# A helical minibinder against a Flectobacillus DUF6000 protein

The starting design is an 86-residue minibinder with three helices, set against a DUF6000 family protein from Flectobacillus. Structures and outcomes alike are computed rather than measured, so any verdict on binding is a prediction drawn from a modeled interface.

Target sequence: MSELPIKKPLFPEVNIPILEHELSDEVLEKSFPFFDLDFTKLTESDHIALALASKETTEAMAYQLLCNYDWRTRLSGANICAIRCFNGLDVLIGNLLLSNKLVYVGKSYCLALASLDTPNAKNVLSQYLEFHLTPKDCYNDSIDAMCALAYLEPTKIQSLLSQWINFSEDKKLRKLVKAQKHFESCMQHIKDIQDLLLY

Starting binder sequence: SFYIKFLLENFREDIKNLKKRFEKLKKNPKSSLDDFVLVYIFFQSLLEQIKEFVSNFKIKDEIREELEKEVEKQMELVKKEIEKRQ

In silico complex, binder last:
Amino acid sequence: MSELPIKKPLFPEVNIPILEHELSDEVLEKSFPFFDLDFTKLTESDHIALALASKETTEAMAYQLLCNYDWRTRLSGANICAIRCFNGLDVLIGNLLLSNKLVYVGKSYCLALASLDTPNAKNVLSQYLEFHLTPKDCYNDSIDAMCALAYLEPTKIQSLLSQWINFSEDKKLRKLVKAQKHFESCMQHIKDIQDLLLY
Amino acid sequence: SFYIKFLLENFREDIKNLKKRFEKLKKNPKSSLDDFVLVYIFFQSLLEQIKEFVSNFKIKDEIREELEKEVEKQMELVKKEIEKRQ
């Protein structure tokens, strides 16, 4: 029987800070609107509610949520960063993605990195894909990372796509196209919420 | 504290939901081997979160044992189901 696939760290030297103290009641309560979101299912009134809730968040709160044990707080931290454009957290979110430890969170990290649109975000997505397009012995979030890099740098994705197609069936290509449309829709919803903050 | 209760309730809910997902997969004739491998990975990730949490806080041995042993038990059951279907 072959080994079961597992989540593996990409870079053993990646340091992920984990806060050893409790989150305050305020940080927890203000995070609740932002976990377990499917952005494509949000209505216009949901956008208004999230924009208002996001105004009560800070970069320090997002940092604490991202450095916690629970996937819900990490999703909230990533979603807050995507909406508020907390660019100072791009390195942290990139390292969380590269750590490849938790399930459920990878898409939110990729959406946040795409929203931040920093040189580091593009670098991290590229590094992630170079590692995960070759080894097949672990579970990873390569589809979401591919979607994010294609969103940010559509002209650079062709060589990585060729590597991905070489390892995949036609079914994986159709899955990637569907995932890209969903990712772009999520990004449009995020931008709609951001626009409510700018006015 | 509210934080400790929040995390414990989340861990218990995650265990409950993954157990439900595993049972649904066993009853669904369209389930693939990959579906069971994914559930195993989800339990594994949950176990790592629980272990990090309990190592950083003074969690009663009864609660730590409840969470960790139940997840480890489920991982073994999922692994056996995967082996059965190969």

The binder's helix 1 lies against the target's Leu28 and Phe32 and continues past Asp70, Trp71 and Arg72. Helix 2 runs from the target's Tyr139, across Val103 and Tyr104, to Tyr69. Helix 3 touches the target's N-terminal tail. Each trial mutates the incumbent, the best design so far, and is compared with it.

## Helix 1 and the outer contacts

Trial 1, D14G+F53W, scores far below the incumbent. In helix 1, the binder's Asp14 forms a salt bridge with the target's Arg72 and a hydrogen bond to Trp71, though it sits near the like-charged Asp70. Gly14 only grazes Trp71, and a new bond from the binder's Asn10 to Arg72 does not rescue the design. In helix 2, Trp53 rests on the target's Tyr69 as Phe53 does. Losing the aspartate is the likelier cause, but neither mutation is tested alone.

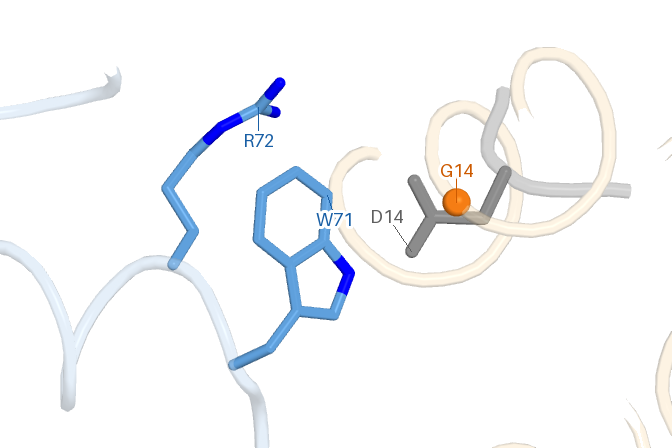
D14G beside the target's Trp71 and Arg72, with the old side chain in gray, the new one in orange and target residues in blue. Dashes in these pictures mark polar contacts in a single prediction; a bond that most other predictions lack is treated as absent in the text.

Trial 2, F2N, scores level with the incumbent. The binder's Phe2 covers the target's Asp25, Leu28 and Phe32, whereas Asn2 keeps only Asp25 and hydrogen-bonds to it. The polar contact may offset the lost hydrophobic packing.

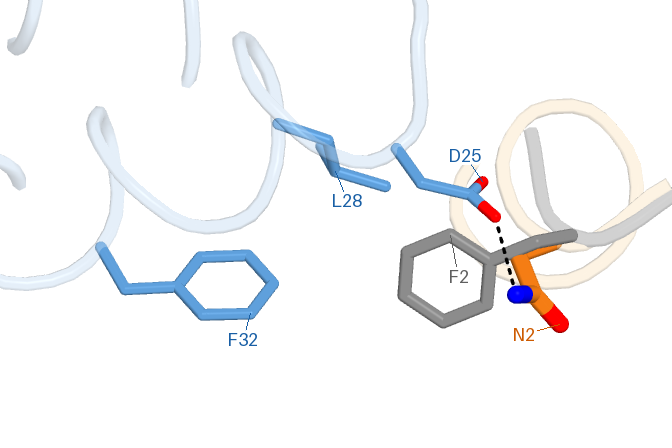
F2N with the target's Asp25, Leu28 and Phe32.

In trial 3, Q86Y has a neutral predicted effect. The binder's terminal Gln86 touches the target's Met1, while Tyr86 finds no lasting partner, and the binder's Tyr3 slips off Leu28. A contact between two chain ends is probably too mobile to contribute much.

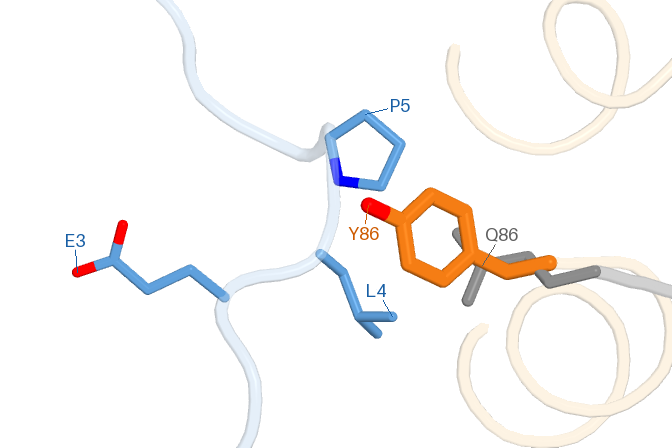
Q86Y near the target's Glu3, Leu4 and Pro5, with the old binder superimposed on the new pose.

Trial 4 combines F2H+D14P, and the predicted effect is strongly negative. The variant cannot be placed reliably on the target, so its contacts are unknown. Proline removes the carboxylate that pairs with the target's Arg72 and tends to disrupt a helix. Since position 2 accepts asparagine, suspicion falls on Pro14, although His2 is not cleared.

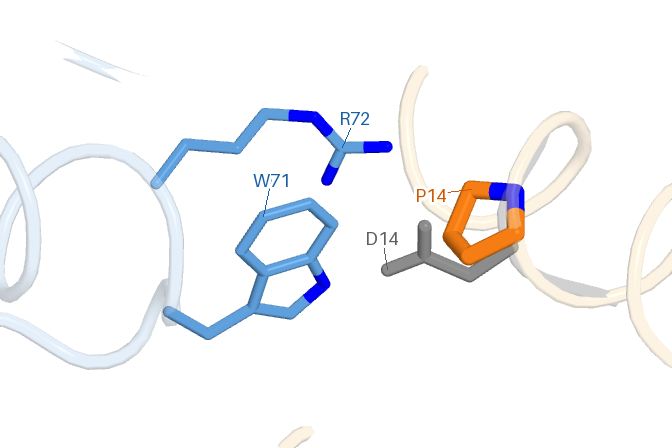
D14P by the target's Trp71 and Arg72, with the variant overlaid on the earlier design's pose.

With L7I+K79D, trial 5 scores about the same as the incumbent. The binder's Leu7 leans on the target's Asp70, while the beta-branched Ile7 only brushes Asp70 and Asn68. In helix 3, Lys79 lies on the target's Leu4, and Asp79 meets Met1 instead. Neither original contact appears essential.

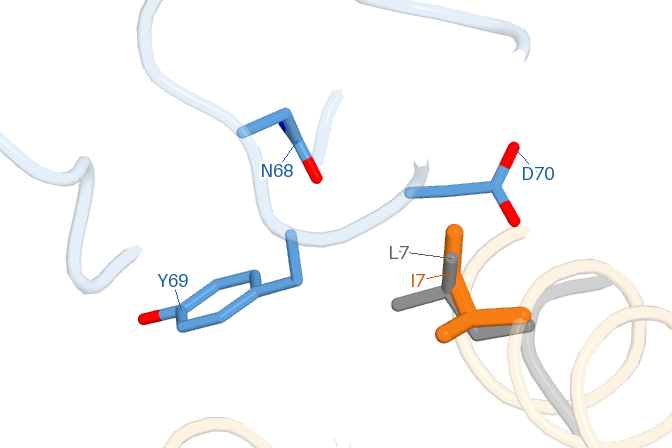
L7I alongside the target's Asn68, Tyr69 and Asp70.

F6Y, in trial 6, leaves the prediction essentially unchanged. At the binder's position 6, either ring sits against the target's Leu28 and Phe32. The added hydroxyl gains no hydrogen bond, so the shared ring presumably does the work.

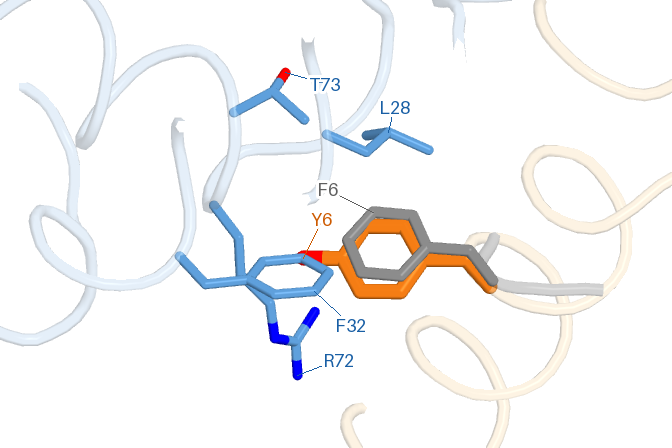
F6Y among the target's Leu28, Phe32, Arg72 and Thr73.

Trial 7 makes Y3G, which scores far below the incumbent. The binder's Tyr3 nestles among the target's Glu22, Leu23, Leu28 and Asn68 and hydrogen-bonds to Asn68. Gly3 retains just a backbone bond to Glu22. This lone mutation suggests that the site needs filling, and glycine may also loosen the start of helix 1.

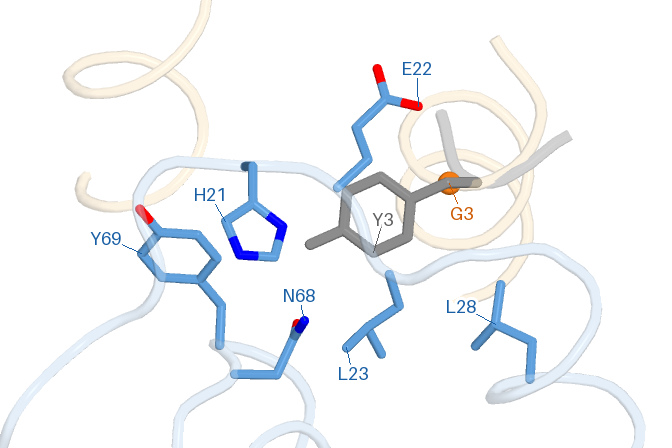
Y3G with the target's His21, Glu22, Leu23, Leu28, Asn68 and Tyr69.

## Helix 2 and the adjoining face of helix 1

In trial 8, F42E scores above the incumbent and replaces it. Like Phe42, the binder's Glu42 lies against the target's Val103 and Tyr104, but it adds a hydrogen bond to Tyr104. Elsewhere, the binder's Phe6 picks up the target's Phe35. The likely lesson is that this spot suits a side chain that combines packing with some polarity better than a purely hydrophobic ring.

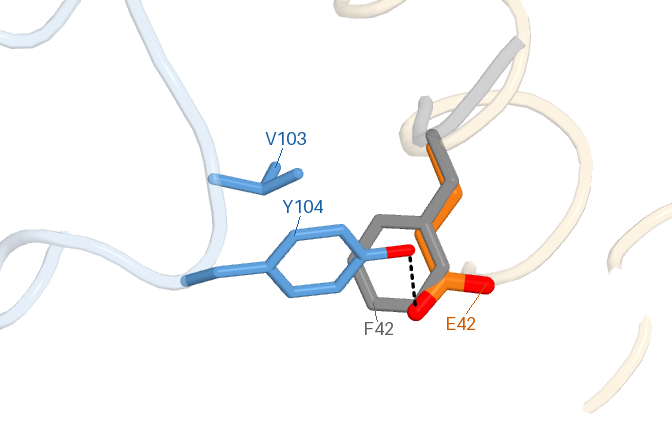
F42E against the target's Val103 and Tyr104.

Trial 9, Y3H+E42H, scores on a par with the new incumbent. The binder's His3 gives up the target's Asn68 but touches Glu22, Leu23 and Leu28 and bonds to the Leu23 backbone, so a smaller polar ring seems able to fill the site. His42 stays on Val103 and Tyr104 without the hydrogen bond, which suggests that bond is not indispensable. Other contacts shift too: the binder's Asn56 leaves the target's Tyr69, and Leu7 reaches it.

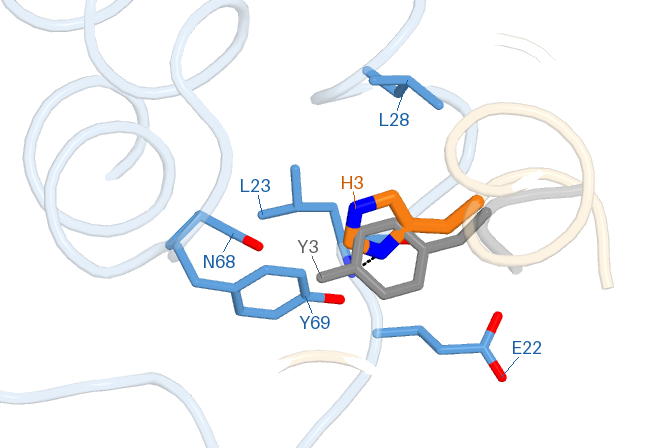
Y3H amid the target's Glu22, Leu23, Leu28, Asn68 and Tyr69.

The predicted effect of N56E, trial 10, is negligible. Near the end of helix 2, Asn56 hydrogen-bonds to the target's Tyr69. Glu56 loses that bond, still touches the ring and comes up against the like-charged Glu20. Solvent at this edge may soften the repulsion.

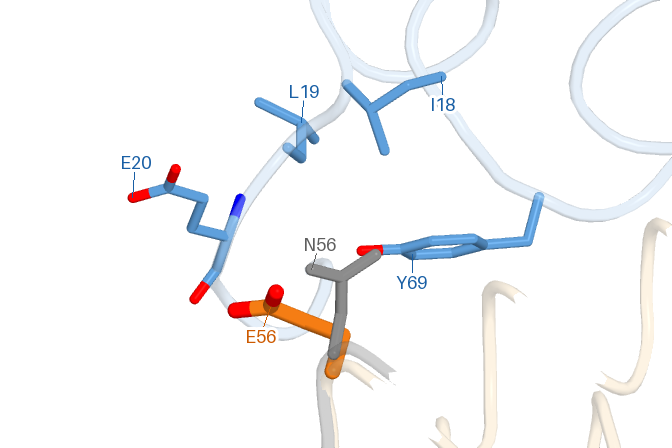
N56E near the target's Ile18, Leu19, Glu20 and Tyr69.

Trial 11 tries I4V and scores much like the incumbent. Shortening the binder's Ile4 to valine nearly removes its contact with the target's Glu22. A hydrocarbon resting on an acidic side chain probably offers little to begin with.

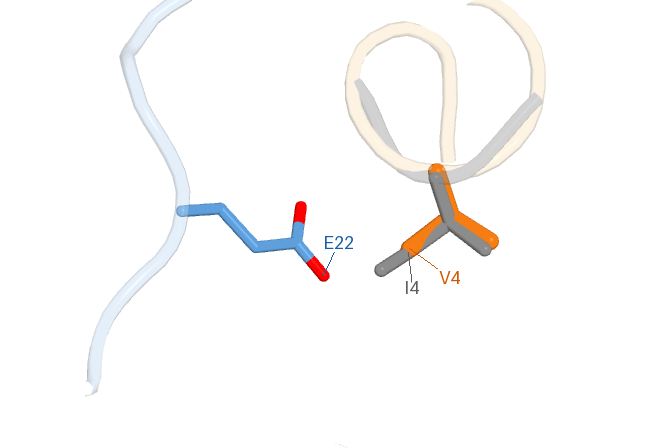
I4V next to the target's Glu22.

I41F+F57V, in trial 12, has no clear predicted effect. The binder's Ile41 meets the target's Tyr139, and the larger Phe41 also reaches Pro5, Ile6 and Cys138. At the other end of helix 2, Phe57 spans the target's Glu20, His21, Glu22 and Tyr69, whereas Val57 just skims Tyr69. The Phe6 contact with Phe35 and the Asn56 bond to Tyr69 also disappear. Gains and losses may cancel, or both mutations may matter little.

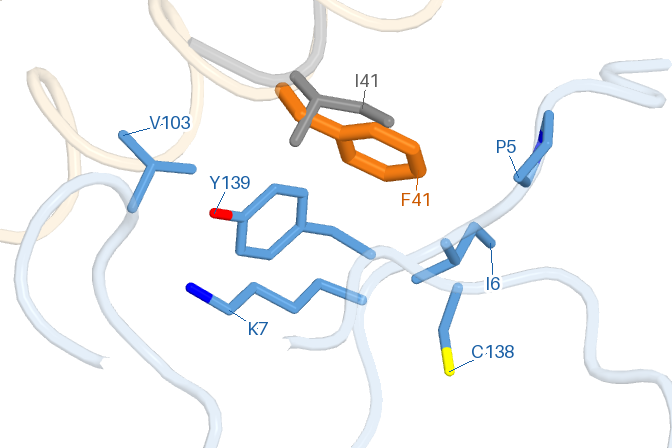
I41F with the target's Pro5, Ile6, Lys7, Val103, Cys138 and Tyr139.

In trial 13, F57W again scores level with the incumbent. The binder's Trp57 keeps the target's His21 and Glu22, lets go of Glu20 and hydrogen-bonds to Tyr69. The binder's Asn56 loses its own bond to Tyr69, so the change looks like an exchange of partners.

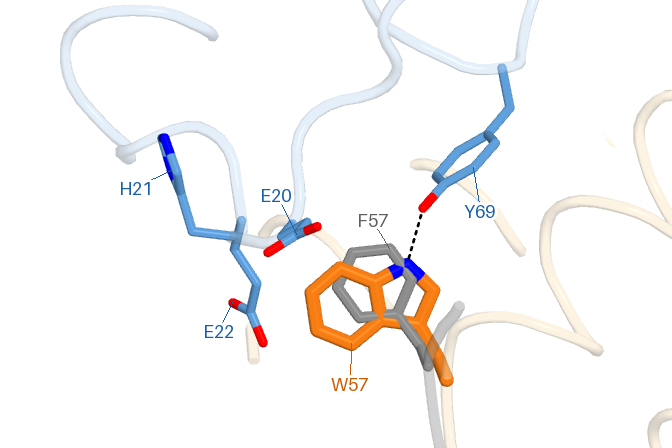
F57W beside the target's Glu20, His21, Glu22 and Tyr69.

## Contacts around the rim

Trial 14 pairs F2W+N56K, with a neutral predicted effect. The binder's Trp2 keeps the packing of Phe2 and extends it to the target's Glu29. Lys56 remains on the target's Tyr69 but trades its hydrogen bond for a salt bridge with Glu20. With both charges tolerated at position 56, pairing with Glu20 appears to count for little.

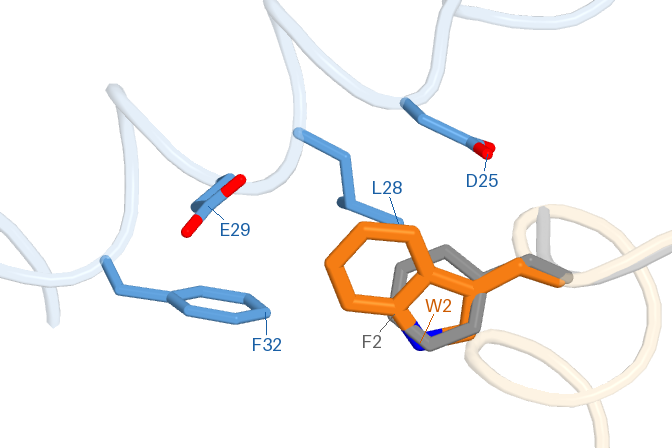
F2W over the target's Asp25, Leu28, Glu29 and Phe32.

Q86N, trial 15, scores no differently from the incumbent. The binder's Gln86 has no stable hold on the target in this design, and neither does the shorter Asn86, as might be expected of a loose terminus.

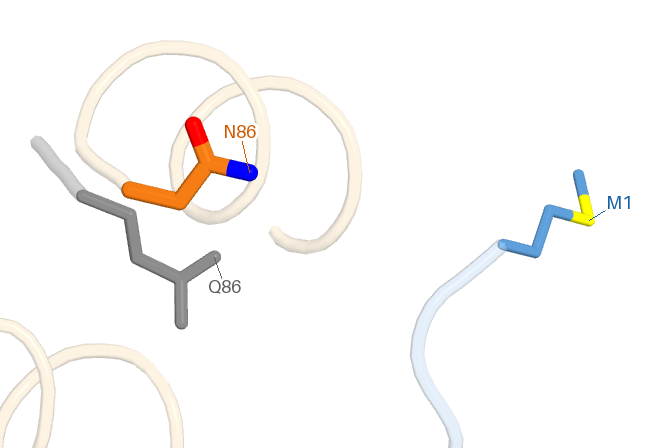
Q86N and the target's Met1.

For E42Y+F57R, in trial 16, the predicted effect is negative. The binder's Tyr42 rests on the target's Val103 and Tyr104 but lacks the glutamate's hydrogen bond. Arg57 bonds to the backbone of the target's Glu20, forms no salt bridge with the nearby acids and abandons the broad packing of Phe57. Either mutation could be responsible on this evidence.

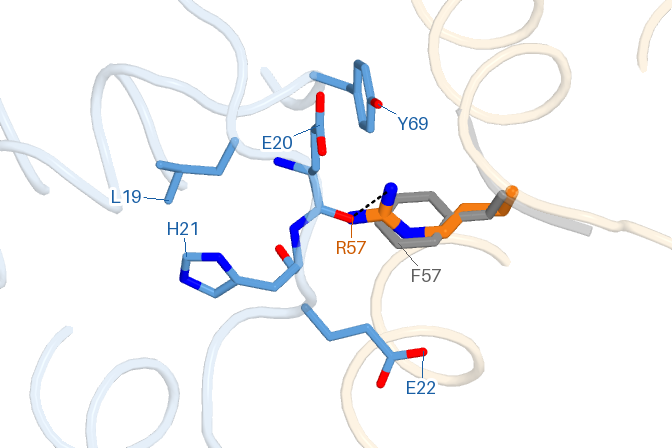
F57R near the target's Leu19, Glu20, His21, Glu22 and Tyr69.

Trial 17, N10G+E52F, scores above the incumbent and takes its place. In helix 1, Asn10 presses on the target's Arg72, while Gly10 bonds to it through the backbone. The binder's Phe6 now reaches Arg72, and Asp14 settles against Trp71 and away from Asp70. In helix 2, Phe52 touches the target's Ile18 and Tyr69 as Glu52 does, although the binder's Asn56 leaves Tyr69. An aromatic ring plausibly suits that hydrophobic pair better than a carboxylate, and glycine may make room for Arg72, but the credit cannot be divided.

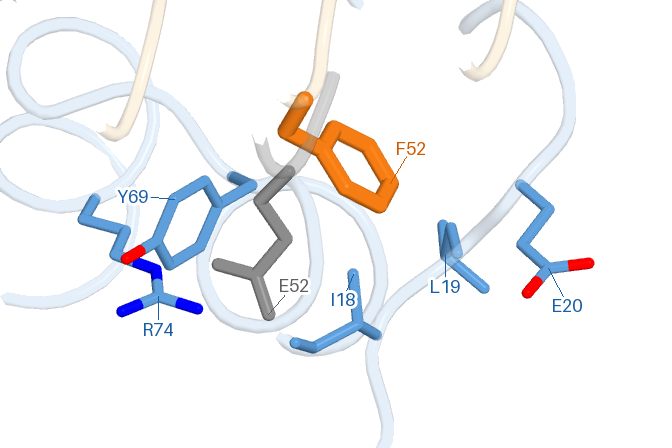
E52F with the target's Ile18, Leu19, Glu20, Tyr69 and Arg74.

In trial 18, E42Y+I82L scores about even with that incumbent. The binder's Tyr42 again keeps the target's Val103 and Tyr104 without the hydrogen bond, and in helix 3, Leu82 makes only glancing contact with the target's Leu4, where Ile82 packs. Tolerance of Tyr42 here points toward Arg57 as the problem in trial 16, though the backgrounds differ.

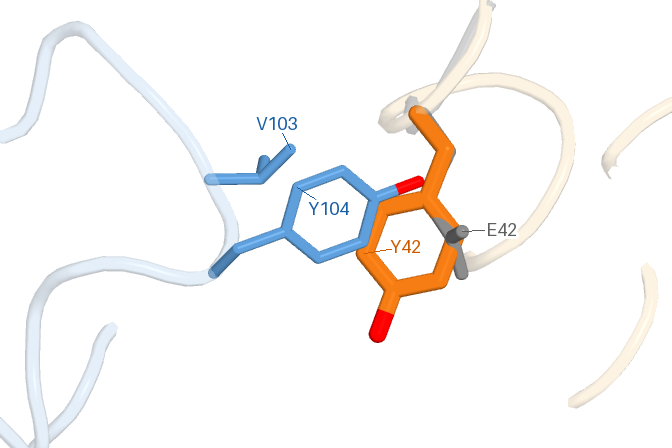
E42Y against the target's Val103 and Tyr104.

## The assembled interface

The best design comes from trial 17 and carries N10G+F42E+E52F. It scores far above the starting design, and its interface is predicted with confidence.

Final binder sequence: SFYIKFLLEGFREDIKNLKKRFEKLKKNPKSSLDDFVLVYIEFQSLLEQIKFFVSNFKIKDEIREELEKEVEKQMELVKKEIEKRQ

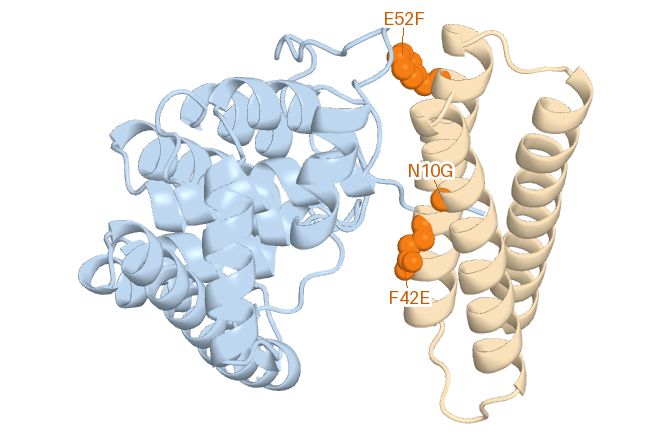
The whole final complex, with the target in pale blue, the binder in pale orange and the side chains that differ from the start as orange spheres.

## What the target wants

The predictions favor a ring at binder position 3, tyrosine or possibly histidine, filling the site by the target's Glu22, Leu23 and Leu28. They also favor keeping Asp14 against the target's Trp71 and Arg72, though that evidence comes from paired mutations. Phenylalanine and tyrosine serve equally at position 6, over the target's Leu28 and Phe32.

On helix 2, position 42 appears to need some polarity beside the target's Val103 and Tyr104. Glutamate has the direct support, while histidine and tyrosine are tolerated in combinations. Phe52 on the target's Ile18 and Tyr69 is favored together with Gly10 beside Arg72.

Binder positions 2, 4, 56 and 86 accept varied or conservative changes, and the helix 3 mutations show no predicted gain. The choices to avoid are glycine at position 3, glycine or proline at 14, a return to phenylalanine at 42 and, more tentatively, arginine at 57.